# A nanobody against a DUF3574 domain-containing protein from Nitrospira sp.

Target sequence: MLGPYPSMRHARLAFTLLMLLICIGCTSTPPTCLPGTHPIVLDSLYFGTTTPDGVVTEQEWQAFLTDTVGAEFPEGLTSWTGHGRWRNSGGSVAAETSYLLQLAHDGEEARERGLQRLIQTYKTRFHQKAVMRIRSQACRSF

Starting nanobody (VHH): DVQLQESGGGLVQAGGSLRLSCAASGSLLSLNVVGWWRQAPGKEREFVARIRRGGFIYLADSVKGRFTISIDSAENTLALQMNRLKPEDTAVYYCFAYNGTDYWGQGTQVTVSS

Modelled complex:
Amino acid sequence: MLGPYPSMRHARLAFTLLMLLICIGCTSTPPTCLPGTHPIVLDSLYFGTTTPDGVVTEQEWQAFLTDTVGAEFPEGLTSWTGHGRWRNSGGSVAAETSYLLQLAHDGEEARERGLQRLIQTYKTRFHQKAVMRIRSQACRSF
Amino acid sequence: DVQLQESGGGLVQAGGSLRLSCAASGSLLSLNVVGWWRQAPGKEREFVARIRRGGFIYLADSVKGRFTISIDSAENTLALQMNRLKPEDTAVYYCFAYNGTDYWGQGTQVTVSS
């Protein structure tokens, strides 16, 4: 035997390590932010206002922002009023006032729990079946 | 589990007044919504008035300015003061509560004669 050749055990080990490296490369990578900016999670929440017992009034929305959203996200929030439109299963167009809430946060478990609590509070308080939530990743600077 | 019992219905002439009451087996102030619905003969049940937790009142347009809704926390009763009644207000009136589940009273008849 002239010189050491890789044995079949070394070939299987190298193949196993290569397969592990391929699986590691299938994981998603976090977004790369430019210098001076920082990665954040952005949650956009859409709140319907039509209820079986009338509407969610502006006064009620402001109370919800103060007593529930402010308690979970005390550092700050942005909210605005929108006008939702959609086509019902019967073909008619429905419209309602909606509220949009945007929350930028660190994506930690405590923030996720806070989001789930405020969503559940809204649904229970205002007899709502769902709150639409859109999550994205972004870069933030001040 | 919430049990609701209405009282105060009856016959009244147009322009008159009635006060409905609803007694509850649990604290009304702890419920997410308490209110009144009504059903006229041959019609769907329709919303009248409600109070949400925190004291937020909402009335149907057809009764604004004529009806007042309130909670007496000492008596744990929900009230509907109905003034300037019209024949169109004739219905069975149901006490309603919501706290993740809907709760209904058995109803009380209100009849407004012309």

The site on this Nitrospira protein comprises a loop from Thr51 to Thr57, helical residues Gln59, Glu60 and Ala63, and a second segment from Thr124 to His127. Target Asp53 and Glu60 give it an acidic character.

The starting binder meets it with Asn32 and Val33 of CDR1, framework residues Trp37 and Phe47, Arg50, Arg52, Phe56 and Tyr58 of CDR2, and Tyr98 of CDR3. Numbering is sequential along each chain and follows no antibody scheme. All structures and binding effects described here are computed, not measured in a laboratory.

## 1. p.Arg50Lys

Carrying p.Arg50Lys, the binder is predicted to interact with the target far more weakly than the starting design does. Binder Arg50 hydrogen-bonds to the backbone of target Asp53 and Val55, rests against Asp53 and forms a salt bridge with Glu60. Lysine keeps the charge, yet the variant has no reliable placement. The forked guanidinium group of arginine, which can reach several acceptors at once, probably matters.

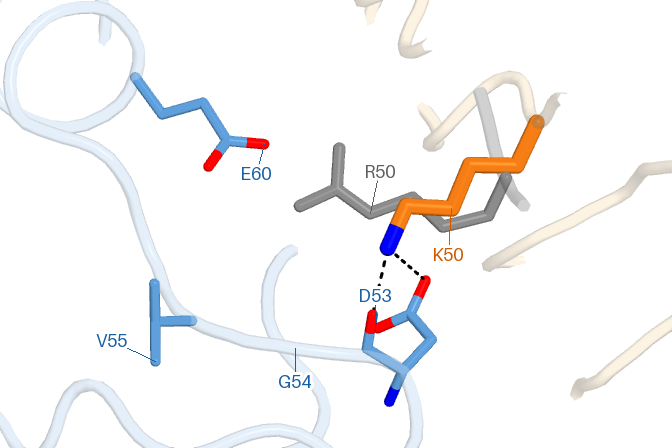
The p.Arg50Lys mutation, with the old side chain gray, the new one orange, and target Asp53, Gly54, Val55 and Glu60 blue. Only one of the repeated predictions is pictured each time, with dashes for its possible hydrogen bonds; a bond that most other predictions lack is treated as absent in the text.

## 2. p.Arg50Gln

The modelled complex bearing p.Arg50Gln is likely looser than that of the starting design, which remains the current lead. Glutamine can donate hydrogen bonds but cannot replace the salt bridge to target Glu60, and the binding geometry becomes uncertain. The contacts do not explain why it costs less than lysine.

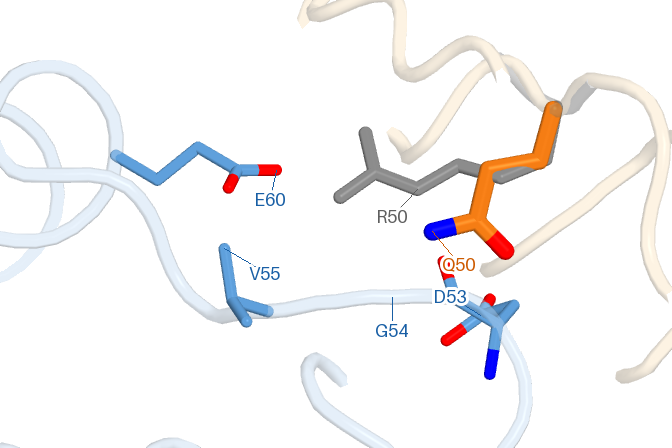
The p.Arg50Gln variant overlaid on the earlier pose, beside target Asp53, Val55 and Glu60.

## 3. p.Arg52Met

With p.Arg52Met, predicted binding gets much worse. In the current lead, binder Arg52 forms salt bridges with target Asp53 and Glu60, hydrogen-bonds to Thr51 and the Val55 backbone, and lies against Glu60 and Phe126. Methionine is long and flexible but cannot reproduce this polar network, which may be why no dependable complex emerges.

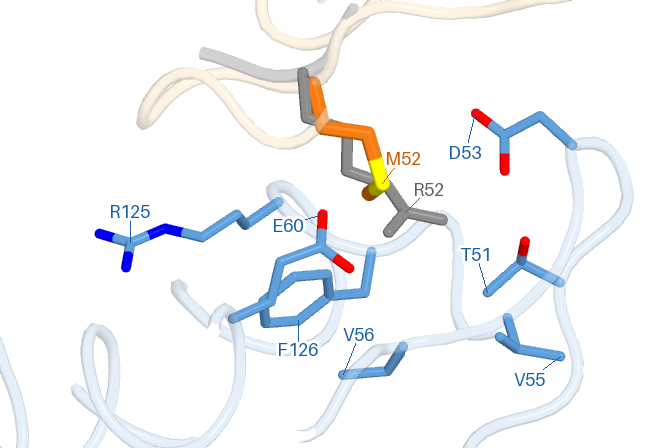
The p.Arg52Met variant overlaid on the earlier pose, near target Thr51, Asp53, Glu60 and Phe126.

## 4. p.Phe96Leu

If p.Phe96Leu is made, the binder is expected to bind the target better. Neither phenylalanine nor leucine at this CDR3 position keeps a steady contact with the target, so direct contacts do not explain the gain. The smaller side chain may let neighbouring binder residues settle differently. This variant becomes the current lead.

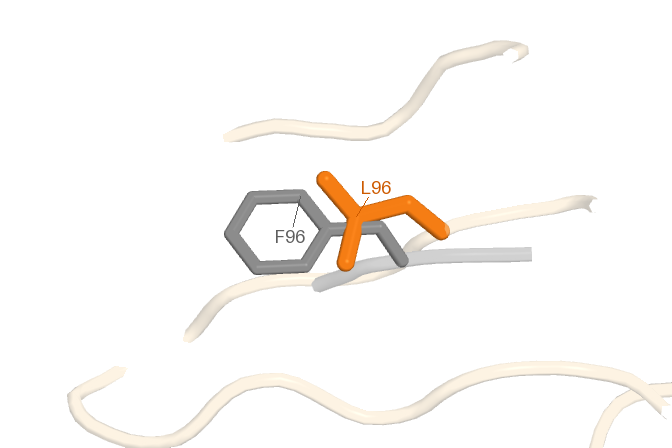
The p.Phe96Leu mutation, with no target residue near enough to be drawn.

## 5. p.Val33Arg

Carrying p.Val33Arg, the binder forms a weaker predicted interaction than the current lead. Binder Val33, in CDR1, only grazes target Asp53 in that lead. Arginine might in principle pair with the aspartate, but the variant cannot be placed with confidence. A long side chain may crowd this position.

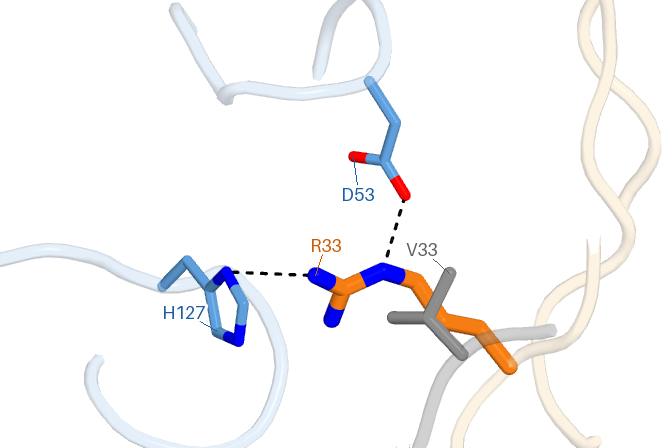
The p.Val33Arg mutation beside target Asp53 and His127.

## 6. p.Arg52Leu

The complex bearing p.Arg52Leu is predicted to be far looser than that of the current lead, and its arrangement is unresolved. Leucine could offer nonpolar surface to target Phe126, but it has nothing to pair with the Asp53 and Glu60 carboxylates that arginine engages.

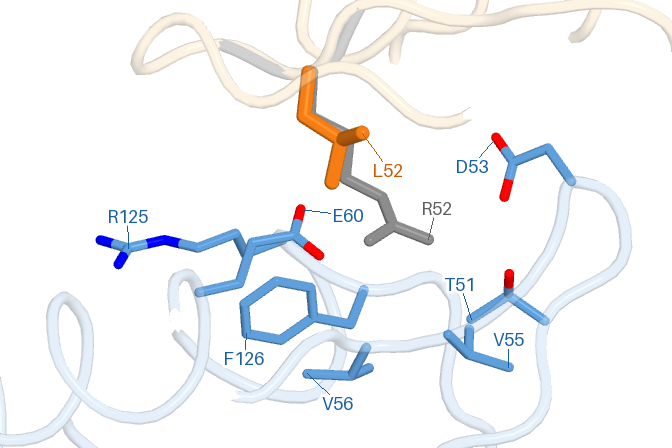
The p.Arg52Leu variant superposed on the earlier pose, near target Asp53, Glu60 and Phe126.

## 7. p.Arg52Ile

As for p.Arg52Ile, computed binding gets much worse, with no trustworthy pose. Isoleucine branches closer to the backbone than leucine, yet fares similarly. The likelier cause is what both lack: a charge for the target's acids and hydrogen-bond donors for its Thr51 and Val55.

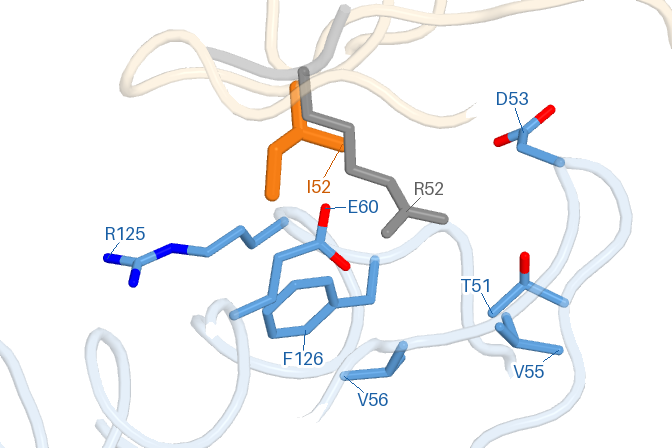
The p.Arg52Ile mutation among target Thr51, Asp53, Val55, Glu60 and Phe126.

## 8. p.Arg52Trp

If p.Arg52Trp is introduced, the binder is expected to bind far less well. Tryptophan brings a broad ring and an NH donor, but no convincing docking results. It cannot form arginine's salt bridges with target Asp53 and Glu60, and its rigid bulk may fit poorly between them.

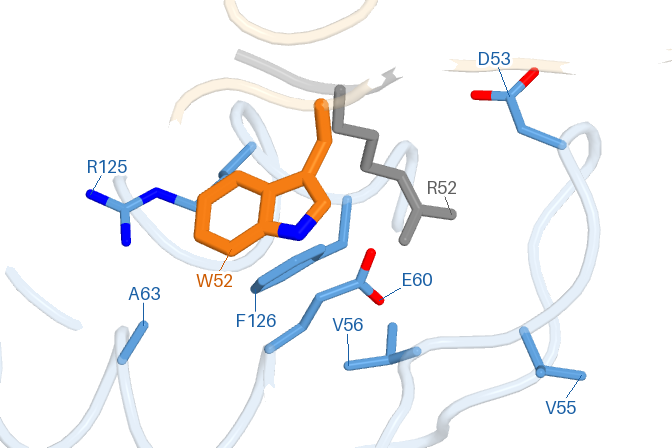
The p.Arg52Trp mutation among target Asp53, Glu60, Ala63 and Phe126.

## 9. p.Arg52Met

Carrying p.Arg52Met, this time alongside Leu96, the binder forms a far weaker modelled interaction than the current lead. Its placement is again uncertain. The gain at binder position 96 apparently cannot offset the loss of arginine's bonds to the target loop and Glu60.

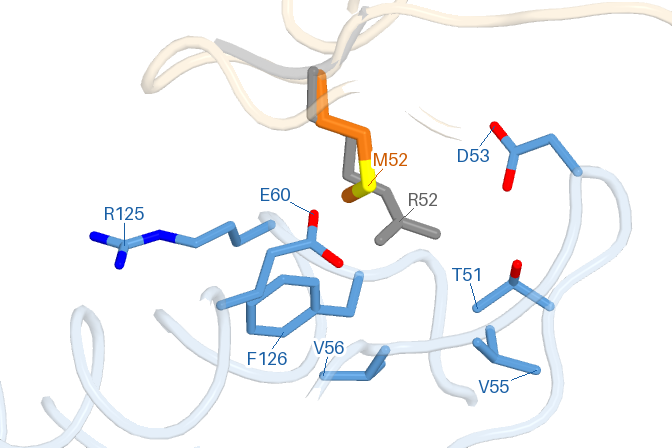
The p.Arg52Met variant set on the earlier pose, near target Thr51, Asp53, Val55 and Glu60.

## 10. p.Asp102Arg

The computed complex bearing p.Asp102Arg is likely much looser than that of the current lead. Binder Asp102, in CDR3, has no persistent target contact, and the variant has no well-defined pose, so the contacts leave the loss unexplained. Reversing the charge might disturb the conformation of CDR3.

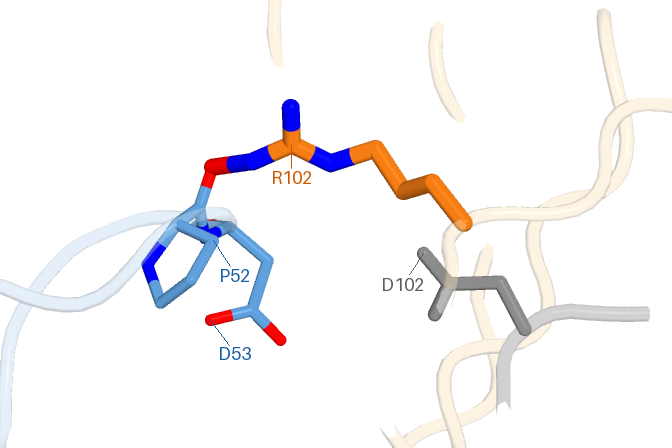
The p.Asp102Arg mutation with target Pro52 and Asp53.

## 11. p.Asn32Leu

With p.Asn32Leu, predicted binding gets better. Binder Asn32, in CDR1, hydrogen-bonds to the backbone of target Thr124 in the starting design but only brushes that residue in the current lead. Leucine touches it just as lightly. Elsewhere, binder Tyr98 gains a hydrogen bond to the Thr124 backbone, suggesting that leucine helps indirectly by adjusting how the loops sit. The current lead now carries Leu32 and Leu96.

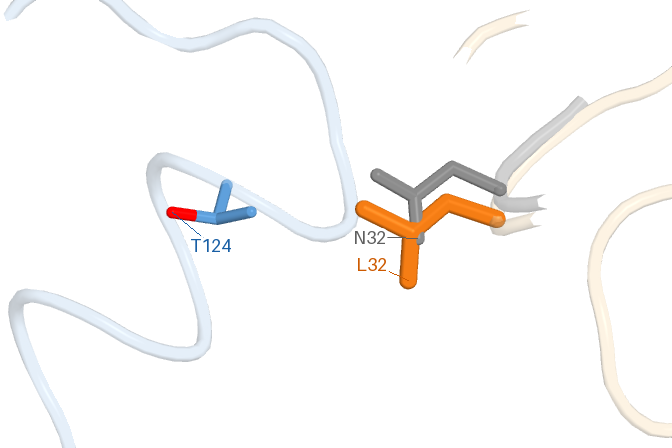
The p.Asn32Leu mutation beside target Thr124.

## 12. p.Tyr98Glu

If p.Tyr98Glu is made, the binder is predicted to bind much worse. Binder Tyr98, in CDR3, lies against target His127 as well as bonding to the Thr124 backbone. Glutamate removes the aromatic ring and its hydroxyl and brings negative charge toward an acidic site. Any of these changes could explain why the variant finds no clear position on the target.

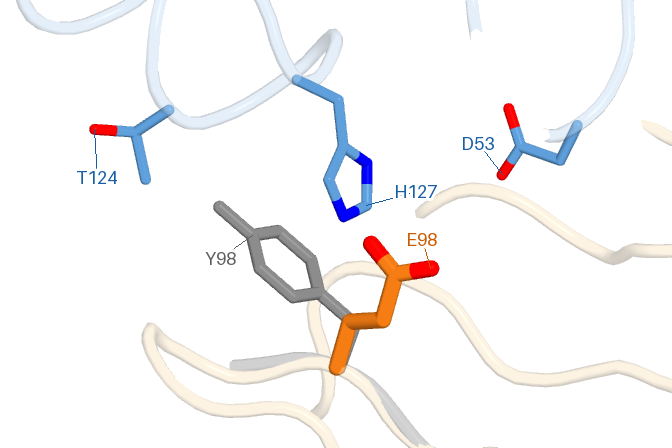
The p.Tyr98Glu variant overlaid on the earlier pose, with target Asp53, Thr124 and His127.

## 13. p.Val33Ala

Carrying p.Val33Ala, the binder forms a stronger predicted interaction than the current lead. Valine skims target Asp53 and His127, whereas alanine makes no lasting contact. Binder Arg50, however, gains a salt bridge with target Asp53. Together with the loss on introducing Arg33, this suggests that a small side chain leaves room for neighbouring charges to pair. Ala33 joins Leu32 and Leu96 in the current lead.

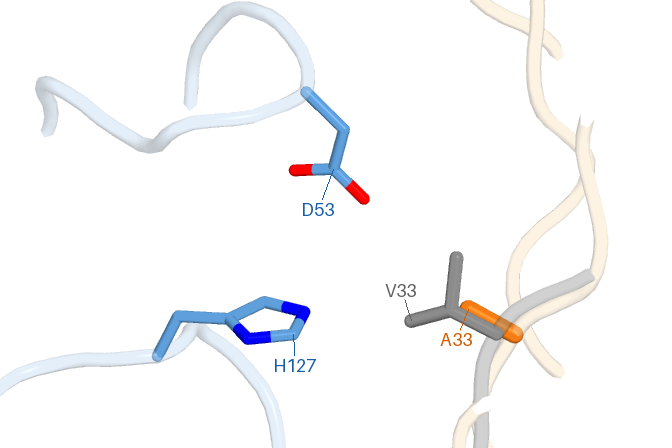
The p.Val33Ala mutation beside target Asp53 and His127.

## 14. p.Phe56Ser

The complex bearing p.Phe56Ser is expected to be far looser than that of the current lead. Binder Phe56, in CDR2, lays its ring against Gln59, Glu60 and Ala63 of the target helix. Serine is probably too small and polar to cover that surface, and no reliable binding mode is found.

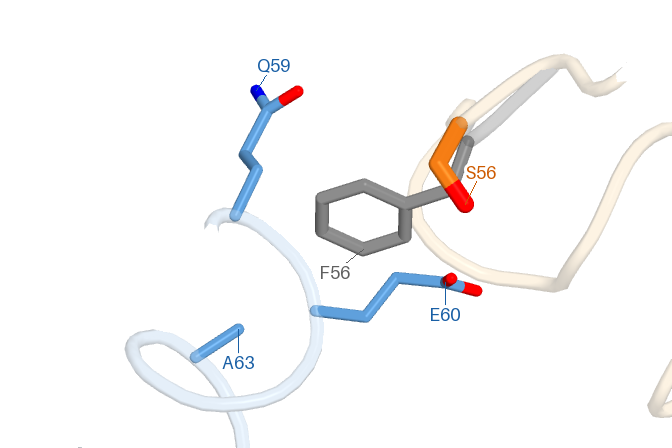
The p.Phe56Ser variant superposed on the earlier pose, facing target Gln59, Glu60 and Ala63.

## 15. p.Phe56Tyr

In the case of p.Phe56Tyr, modelled binding gets much worse. Tyrosine retains the ring that meets the target helix and adds only a hydroxyl, so aromatic character alone seems insufficient. The hydroxyl may lack room or a hydrogen-bond partner, though the pose is too uncertain to tell.

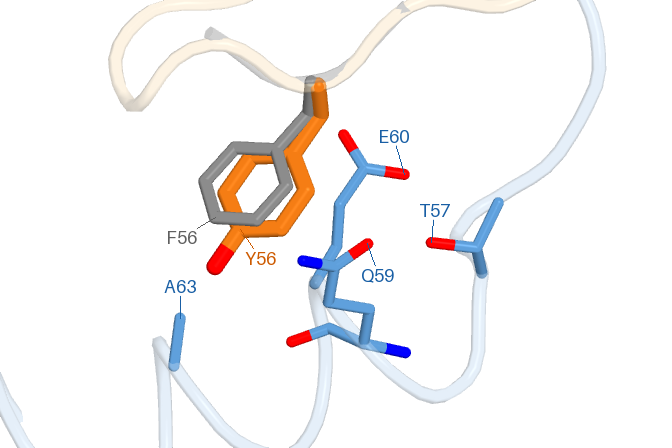
The p.Phe56Tyr variant set on the earlier pose, facing target Thr57, Gln59, Glu60 and Ala63.

## 16. p.Phe56Asn

If p.Phe56Asn is made, the binder is expected to bind far more weakly. A short amide replaces the ring that covers target Gln59, Glu60 and Ala63, and the complex is poorly defined. As with serine and tyrosine, a polar group appears ill suited to this patch.

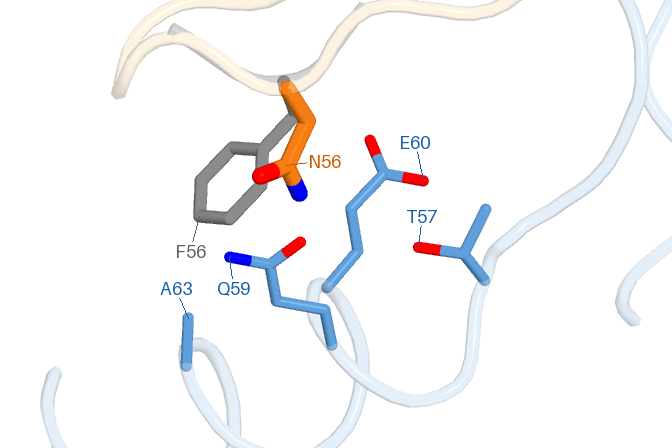
The p.Phe56Asn variant overlaid on the earlier pose, facing target Thr57, Gln59, Glu60 and Ala63.

## 17. p.Arg52Phe

Carrying p.Arg52Phe, the binder forms a far weaker computed interaction than the current lead and has no settled orientation. A phenyl ring could in principle lie against target Phe126, but it supplies none of arginine's salt bridges or hydrogen bonds. The loss of that network is the probable cause.

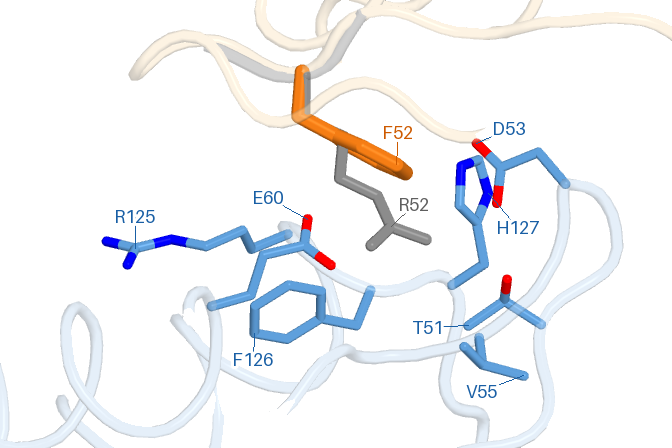
The p.Arg52Phe variant superposed on the earlier pose, near target Asp53, Glu60, Phe126 and His127.

## The resulting design

The best design is p.Asn32Leu + p.Val33Ala + p.Phe96Leu. It is predicted to bind far better than the starting nanobody, and its interface is modelled with confidence.

Final sequence: DVQLQESGGGLVQAGGSLRLSCAASGSLLSLLAVGWWRQAPGKEREFVARIRRGGFIYLADSVKGRFTISIDSAENTLALQMNRLKPEDTAVYYCLAYNGTDYWGQGTQVTVSS

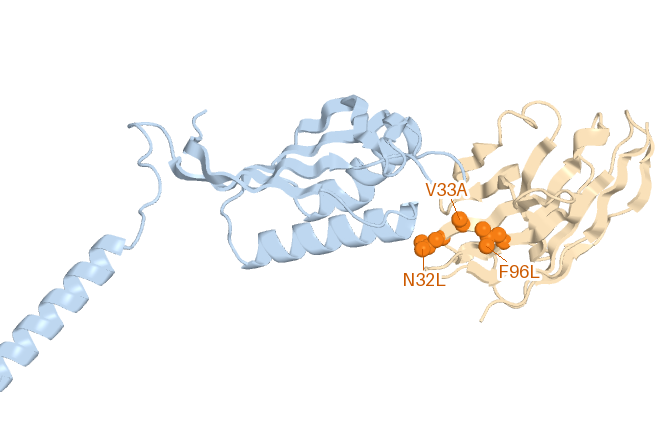
The whole final complex, with the target pale blue, the binder pale orange and the side chains that differ from the start as orange spheres.

## What this target wants from a binder

The predictions favor arginine at binder positions 50 and 52, where guanidinium groups pair with target Asp53 and Glu60 and bond to the loop backbone. They also favor phenylalanine at 56 against the target helix, and tyrosine at 98 against target Thr124 and His127. Binder Trp37, Phe47 and Tyr58 add packing along the target loop, although no variant tests them.

The predicted gains lie around this core: leucine at binder position 32, which rests on target Thr124 in the final model, a small alanine at 33, and leucine at 96. All seem to act largely indirectly.

The models disfavor hydrophobic replacements for binder Arg52, polar groups at 56, glutamate at 98, and lysine or glutamine at 50. Even conservative exchanges can be costly in the core. Nor does an acidic site reward positive charge everywhere, since arginine at either 33 or 102 weakens predicted binding.